# A nanobody against a predicted phage-specific transcriptional regulator

The surface this nanobody covers is formed mainly by a helical stretch near the target's C-terminus and the loop at its N-terminus. The target is a predicted phage-specific transcriptional regulator from Gammaproteobacteria, or possibly one domain of it. All structures and binding outcomes here are computed predictions, and none comes from an experiment.

Target: MNELQFMSLKEVIELVTLKKTAIYDKIKKGEFPPQIRMGGNTIVFIKSELEFYLASKILEKDEKETVQKILEKREETFKPILEMYM

Starting nanobody: QVQLVESGGGLVQAGGSLRLSCAASGITYPVNLMAWYRQDPGKQRALVARIAVDGIIDYDDSVKGRFTISRDNAKNTVHLQMNSLKPEDTAVYYCNAISVRLISSYWGQGTQVTVSS

Numbering is sequential along each chain rather than by an antibody scheme. Mutations are always in the binder, and each variant is compared with the reference, the best design so far.

At the start, binder CDR1 and CDR2 cover target P80, I81 and E83 to Y85. CDR3 runs along target E76 to I81 and reaches the N-terminal loop.

## Variant 1

What does Y29->F/D58->N do to the starting design?

Prediction: The pair is predicted to improve binding and becomes the reference. Binder position 29 makes no lasting contact either way, and N58 only grazes target M84, against which D58 rested. Removing a negative charge near target E83 may help, though neither mutation is tested alone.

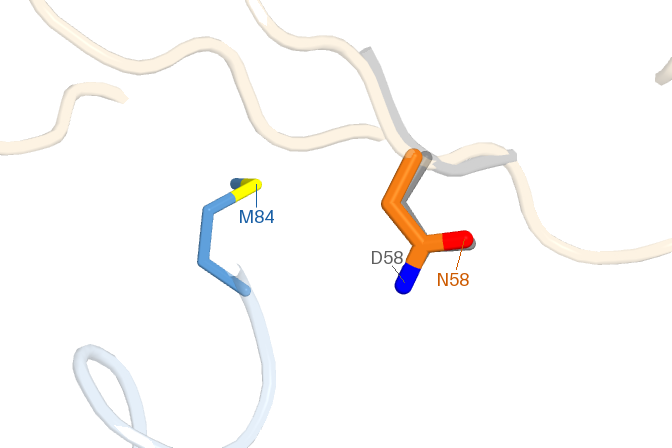
D58->N beside target M84, with the old side chain gray, the new one orange and target residues blue. In every panel, a dashed line is a polar contact in that particular model; the text follows the consensus of the predictions, so the two can differ.

## Variant 2

How does D54->N/I98->F fare?

Prediction: Binding is predicted to be greatly impaired, and no reliable pose emerges. In the reference, binder D54 hydrogen-bonds to target Y85, and I98 lies against target T77 and P80. Asparagine may be a poorer acceptor, or phenylalanine too bulky.

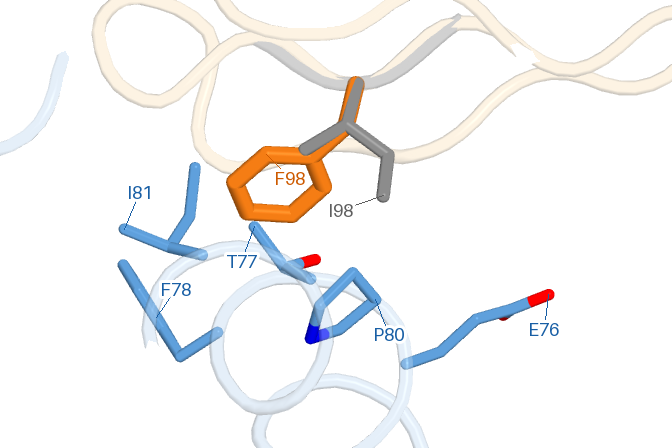
I98->F laid onto the reference pose, near target T77, P80 and I81.

## Variant 3

What follows from D54->S/R101->L?

Prediction: This is predicted to impair binding. Binder S54 loses the hydrogen bond to target Y85. L101 keeps the backbone hydrogen bond with target L4 but cannot form arginine's salt bridge to target E3. Either loss could matter.

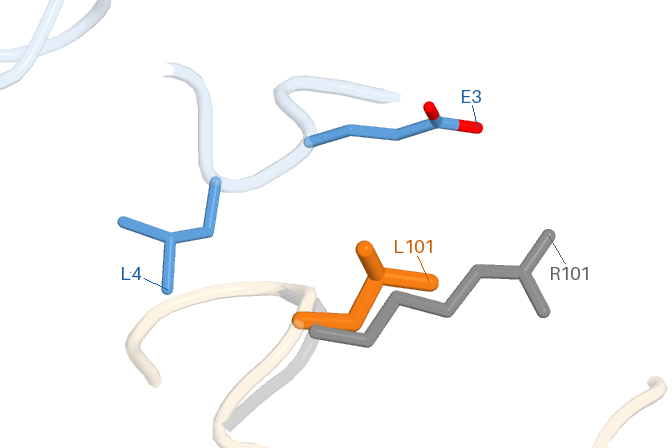
R101->L with target E3 and L4.

## Variant 4

What about D54->W/R101->M?

Prediction: The model predicts impaired binding here too. Despite its size, binder W54 only brushes target Y85, and M101 touches target E3 without a salt bridge. Hydrophobic side chains apparently do not make up for the lost polar interactions.

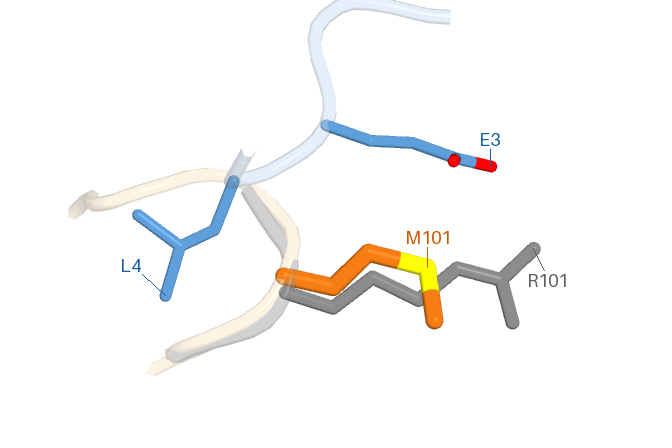
R101->M with target E3 and L4.

## Variant 5

How does N32->H/A52->I/I103->R compare?

Prediction: It is predicted to impair binding severely. Binder H32 gains contact with target I81, and I52 with target M84 and Y85. R103 bonds to target S48 and E49, but leaves target F78 and nears the like-charged K73. Binder V100 also loses F78, so disrupted hydrophobic packing may outweigh the gains.

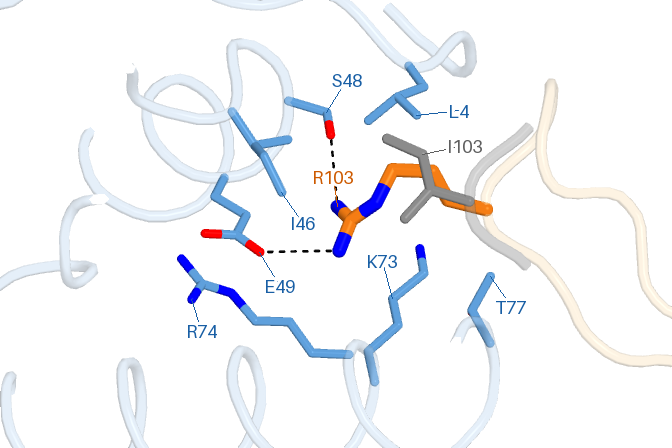
I103->R among target L4, I46, S48, E49 and K73.

## Variant 6

What is the effect of L33->D/S104->H?

Prediction: A large impairment of binding is predicted, with a shifted pose. Binder L33 spanned target P80, I81 and M84, whereas D33 keeps only M84. H104 settles against target T77, and binder D54 loses its bond to target Y85. A carboxylate probably suits leucine's nonpolar patch poorly.

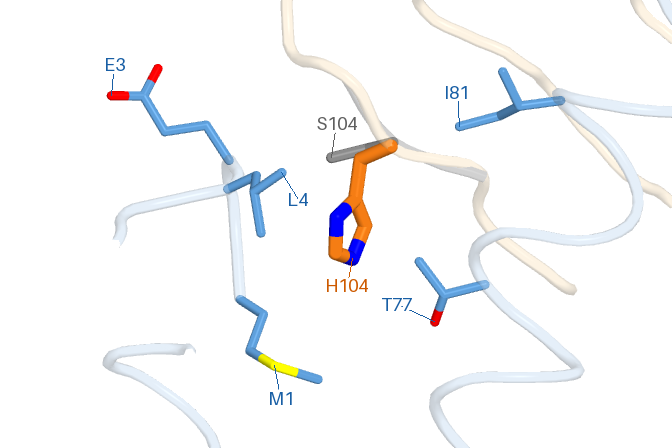
S104->H near target L4 and T77, with the old binder laid onto the new pose.

## Variant 7

What happens with V100->M/R101->P in CDR3?

Prediction: These mutations are predicted to impair binding greatly, leaving the pose uncertain. Binder V100 sat against target F78 and I81, where methionine may not fit. Proline lacks both a backbone NH and a charge, so it could upset R101's bonds to target L4 and E3.

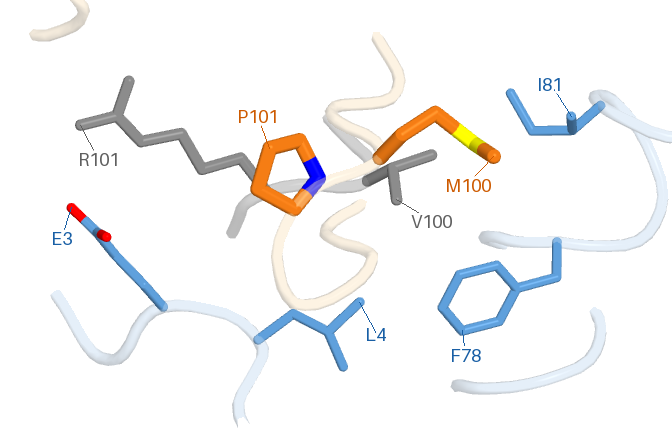
V100->M/R101->P laid onto the reference pose, near target E3, L4, F78 and I81.

## Variant 8

How does S99->R/V100->T/L102->Q perform?

Prediction: It is predicted to impair binding. Binder T100 keeps target I81 but loses F78, and Q102 loosens leucine's contact with target M1. R99, like serine, only skims target T77. The cost may come from adding polarity at hydrophobic contacts.

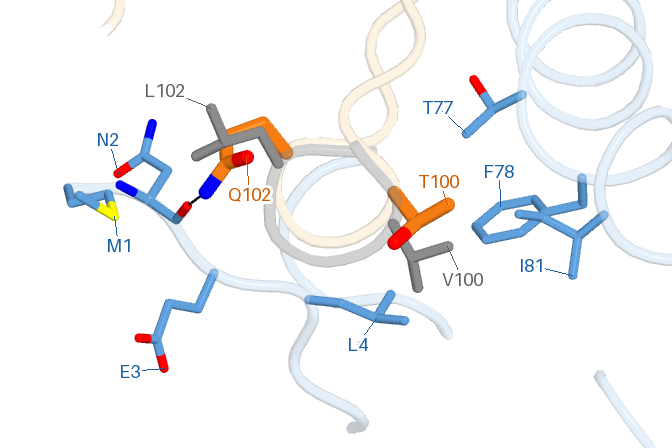
V100->T/L102->Q with target M1, N2, F78 and I81.

## Variant 9

What comes of R50->V/V100->R/S104->Y?

Prediction: Binding is predicted to be heavily impaired, with no dependable pose. Valine removes binder R50's salt bridge to target E83, R100 puts a charge where valine met target F78 and I81, and Y104 adds bulk near target T77. Their effects cannot be separated.

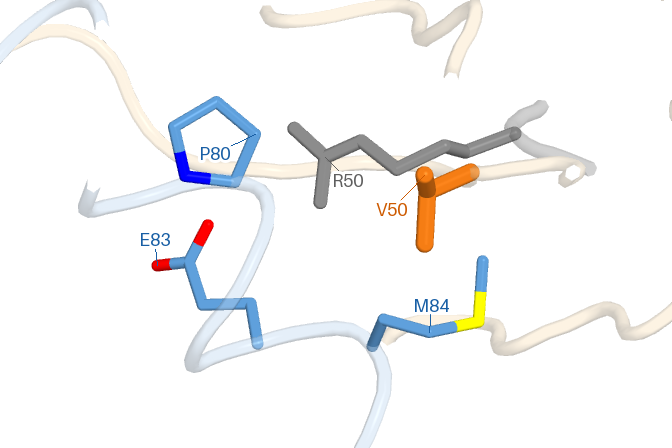
R50->V near target P80, E83 and M84.

## Variant 10

What comes of R50->G/R101->Y?

Prediction: The combination is predicted to improve binding, making it the new reference. The salt bridges to target E83 and E3 disappear, as does the backbone bond with target L4. Instead, binder Y101 lies against target N2 and E3, F29 reaches N2, V100 trades target I81 for L4, and I98 picks up I81. This repacking may more than repay the lost bonds.

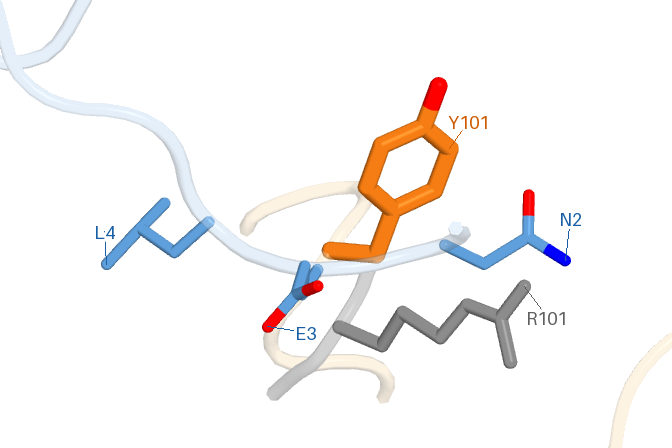
R101->Y with target N2, E3 and L4.

## Variant 11

How does I57->F/N58->E in CDR2 fare?

Prediction: Strongly impaired binding is predicted. Binder position 57 stays marginal, and E58 touches target M84 as asparagine did. Farther away, binder F29 and Y101 lose target N2, and V100 loses target L4. Repulsion between E58 and target E83 is one possible cause.

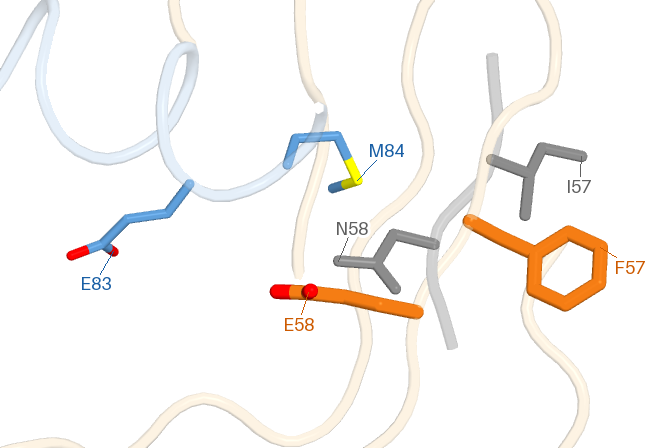
I57->F/N58->E near target E83 and M84.

## Variant 12

What does L102->F/S105->D do?

Prediction: It is predicted to impair binding sharply, and the binder cannot be placed with confidence. Binder S105 rested against target E76, which would probably repel an aspartate. L102 only grazed target K73, so its contacts say little about phenylalanine's effect.

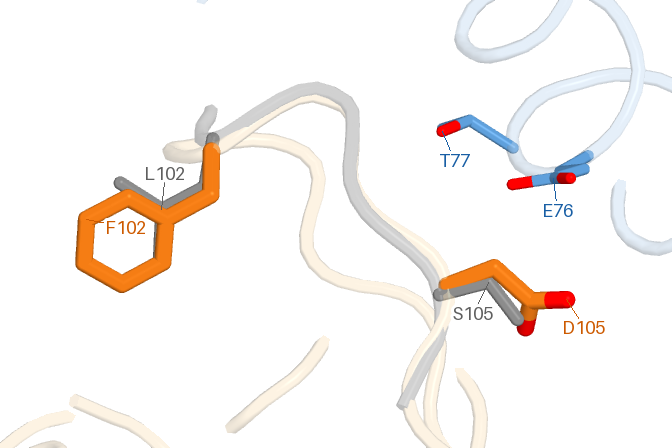
L102->F/S105->D laid onto the reference pose, near target E76 and T77.

## Variant 13

What follows from N32->S/S99->R/Y101->K?

Prediction: The trio is predicted to impair binding greatly. Binder S32 loses a faint contact with target I81, and R99 remains peripheral. K101 touches target E3 without a salt bridge, and both it and F29 lose target N2. Binder D54's bond to target Y85 also goes, and new hydrogen bonds elsewhere apparently do not compensate.

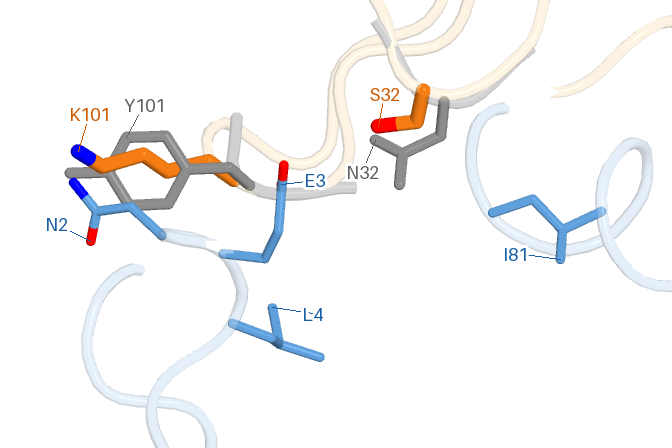
N32->S/Y101->K with target N2, E3 and I81.

## Variant 14

How does I98->V/S99->D compare?

Prediction: A major impairment of binding is predicted. Binder V98 keeps isoleucine's contacts with target T77, P80 and I81, while D99 just brushes target N2 and T77. These local contacts do not explain the drop, though binder D54 again loses its bond to target Y85.

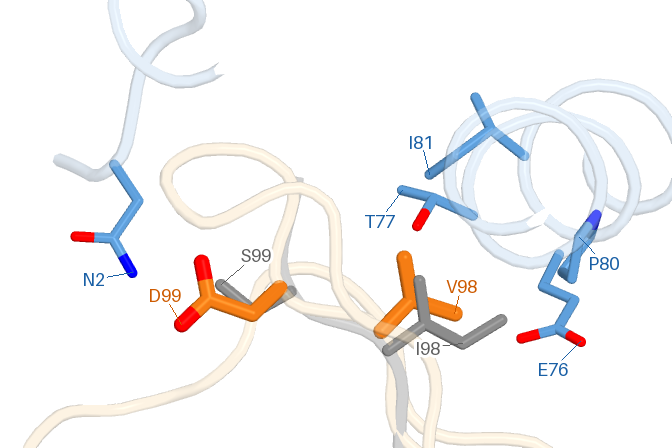
I98->V/S99->D with target N2, T77, P80 and I81.

## Variant 15

What is the effect of N58->E/S105->A?

Prediction: Binding is predicted to be badly impaired. Binder E58 still meets target M84, and A105 still meets target E76. As in variant 11, the contacts with target N2 vanish and binder V100 moves from target L4 to I81. That casts suspicion on the shared glutamate without proving it responsible.

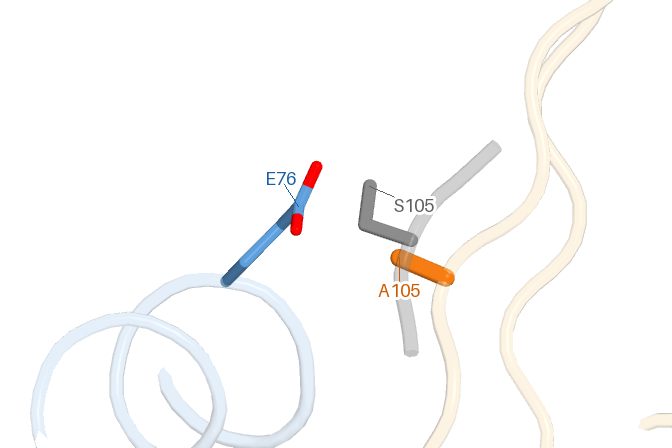
S105->A beside target E76.

## Variant 16

What happens with V31->F/N32->D/I56->R?

Prediction: This set is predicted to improve binding and takes over as the reference. Binder I56 touched only target Y85. R56 lies along both M84 and Y85 and hydrogen-bonds to the M84 backbone. It is the likeliest contributor, since F31 makes no lasting contact and D32 only grazes target I81.

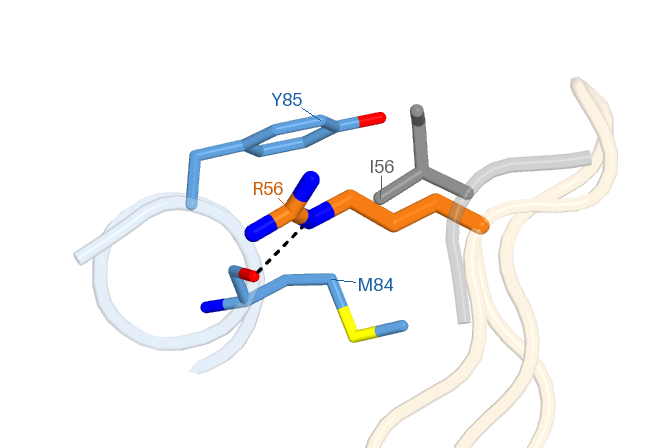
I56->R with target M84 and Y85.

## Variant 17

How does Y101->R/S104->G perform?

Prediction: The pair is predicted to impair binding substantially. Binder R101 restores the salt bridge to target E3 and the backbone bond with L4, but the contacts with target N2 are lost. G104 drops serine's backbone hydrogen bond to target T77, perhaps because glycine loosens the loop.

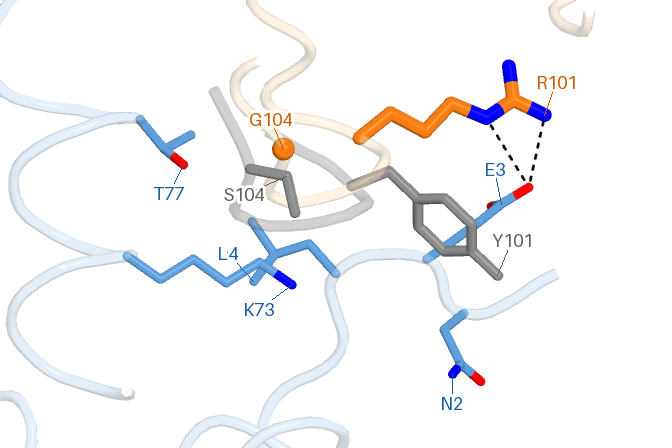
Y101->R/S104->G with target N2, E3, L4 and T77.

## Variant 18

What about R56->Y/V100->L?

Prediction: The model predicts greatly impaired binding. Binder Y56 covers target M84 and Y85 without arginine's backbone bond, and D54 loses its bond to Y85. L100 keeps target F78 but trades L4 for I81. Hydrophobicity alone seems insufficient at these positions.

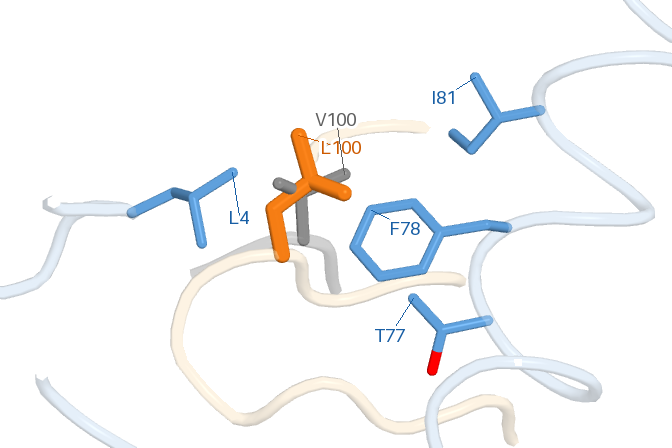
V100->L with target L4, F78 and I81.

## Variant 19

What does D54->P/L102->I do?

Prediction: It is predicted to impair binding severely. Binder P54 has no lasting target contact, while I102 grazes target K73 just as leucine did. Losing the hydrogen bond to target Y85 is a plausible cause, and proline may also distort CDR2.

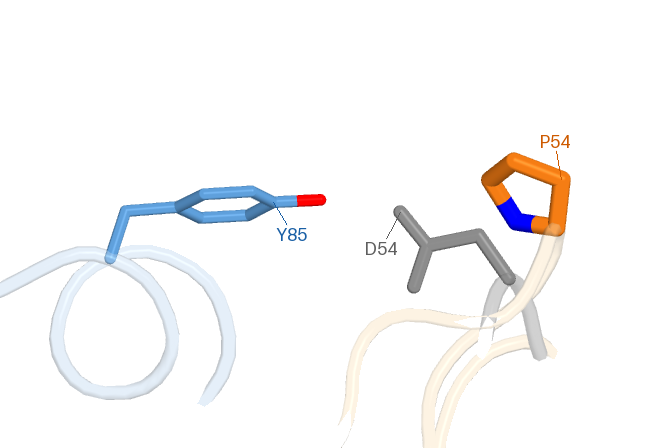
D54->P near target Y85.

## What the target wants from a binder

Variant 16 is the best design overall, carrying Y29->F/V31->F/N32->D/R50->G/I56->R/D58->N/R101->Y. It has a confidently modelled interface and is predicted to bind far better than the start.

Final nanobody: QVQLVESGGGLVQAGGSLRLSCAASGITFPFDLMAWYRQDPGKQRALVAGIAVDGRINYDDSVKGRFTISRDNAKNTVHLQMNSLKPEDTAVYYCNAISVYLISSYWGQGTQVTVSS

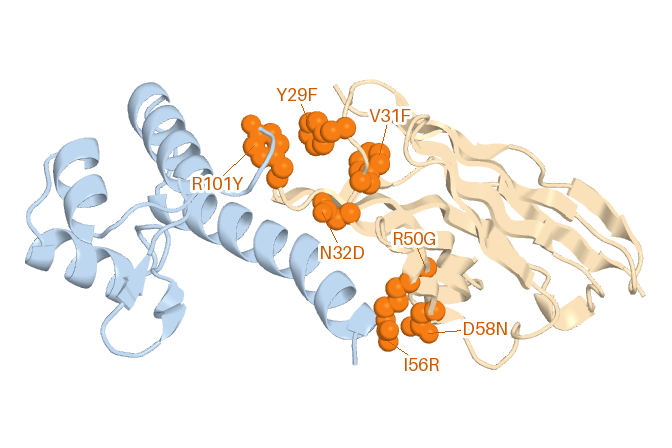
The final complex, with the target pale blue, the binder pale orange and side chains that differ from the start as orange spheres.

Because mutations always came in groups, preferences at single positions are inferences. The predictions favor an aliphatic core: binder L33 and I98 over target P80 and I81, V100 against target L4 and F78, and I103 against target L4, I46 and K73. Every variant that altered this core ranked lower, even with conservative substitutions.

At target M84 and Y85, they favor binder D54 as a hydrogen-bond acceptor, R56 as a long donor and a neutral N58. At target N2 and E3, they favor aromatic F29 and Y101, seen with G50, while the original salt bridges appear dispensable. Along target E76 and T77, they favor small serines at binder 104 and 105, with the backbones of 103 and 104 bonding to T77.

The predictions argue against charges in the core, acidic residues at binder 58 or 105, proline at 54 or 101, and gaining contacts at the expense of the existing hydrophobic fit.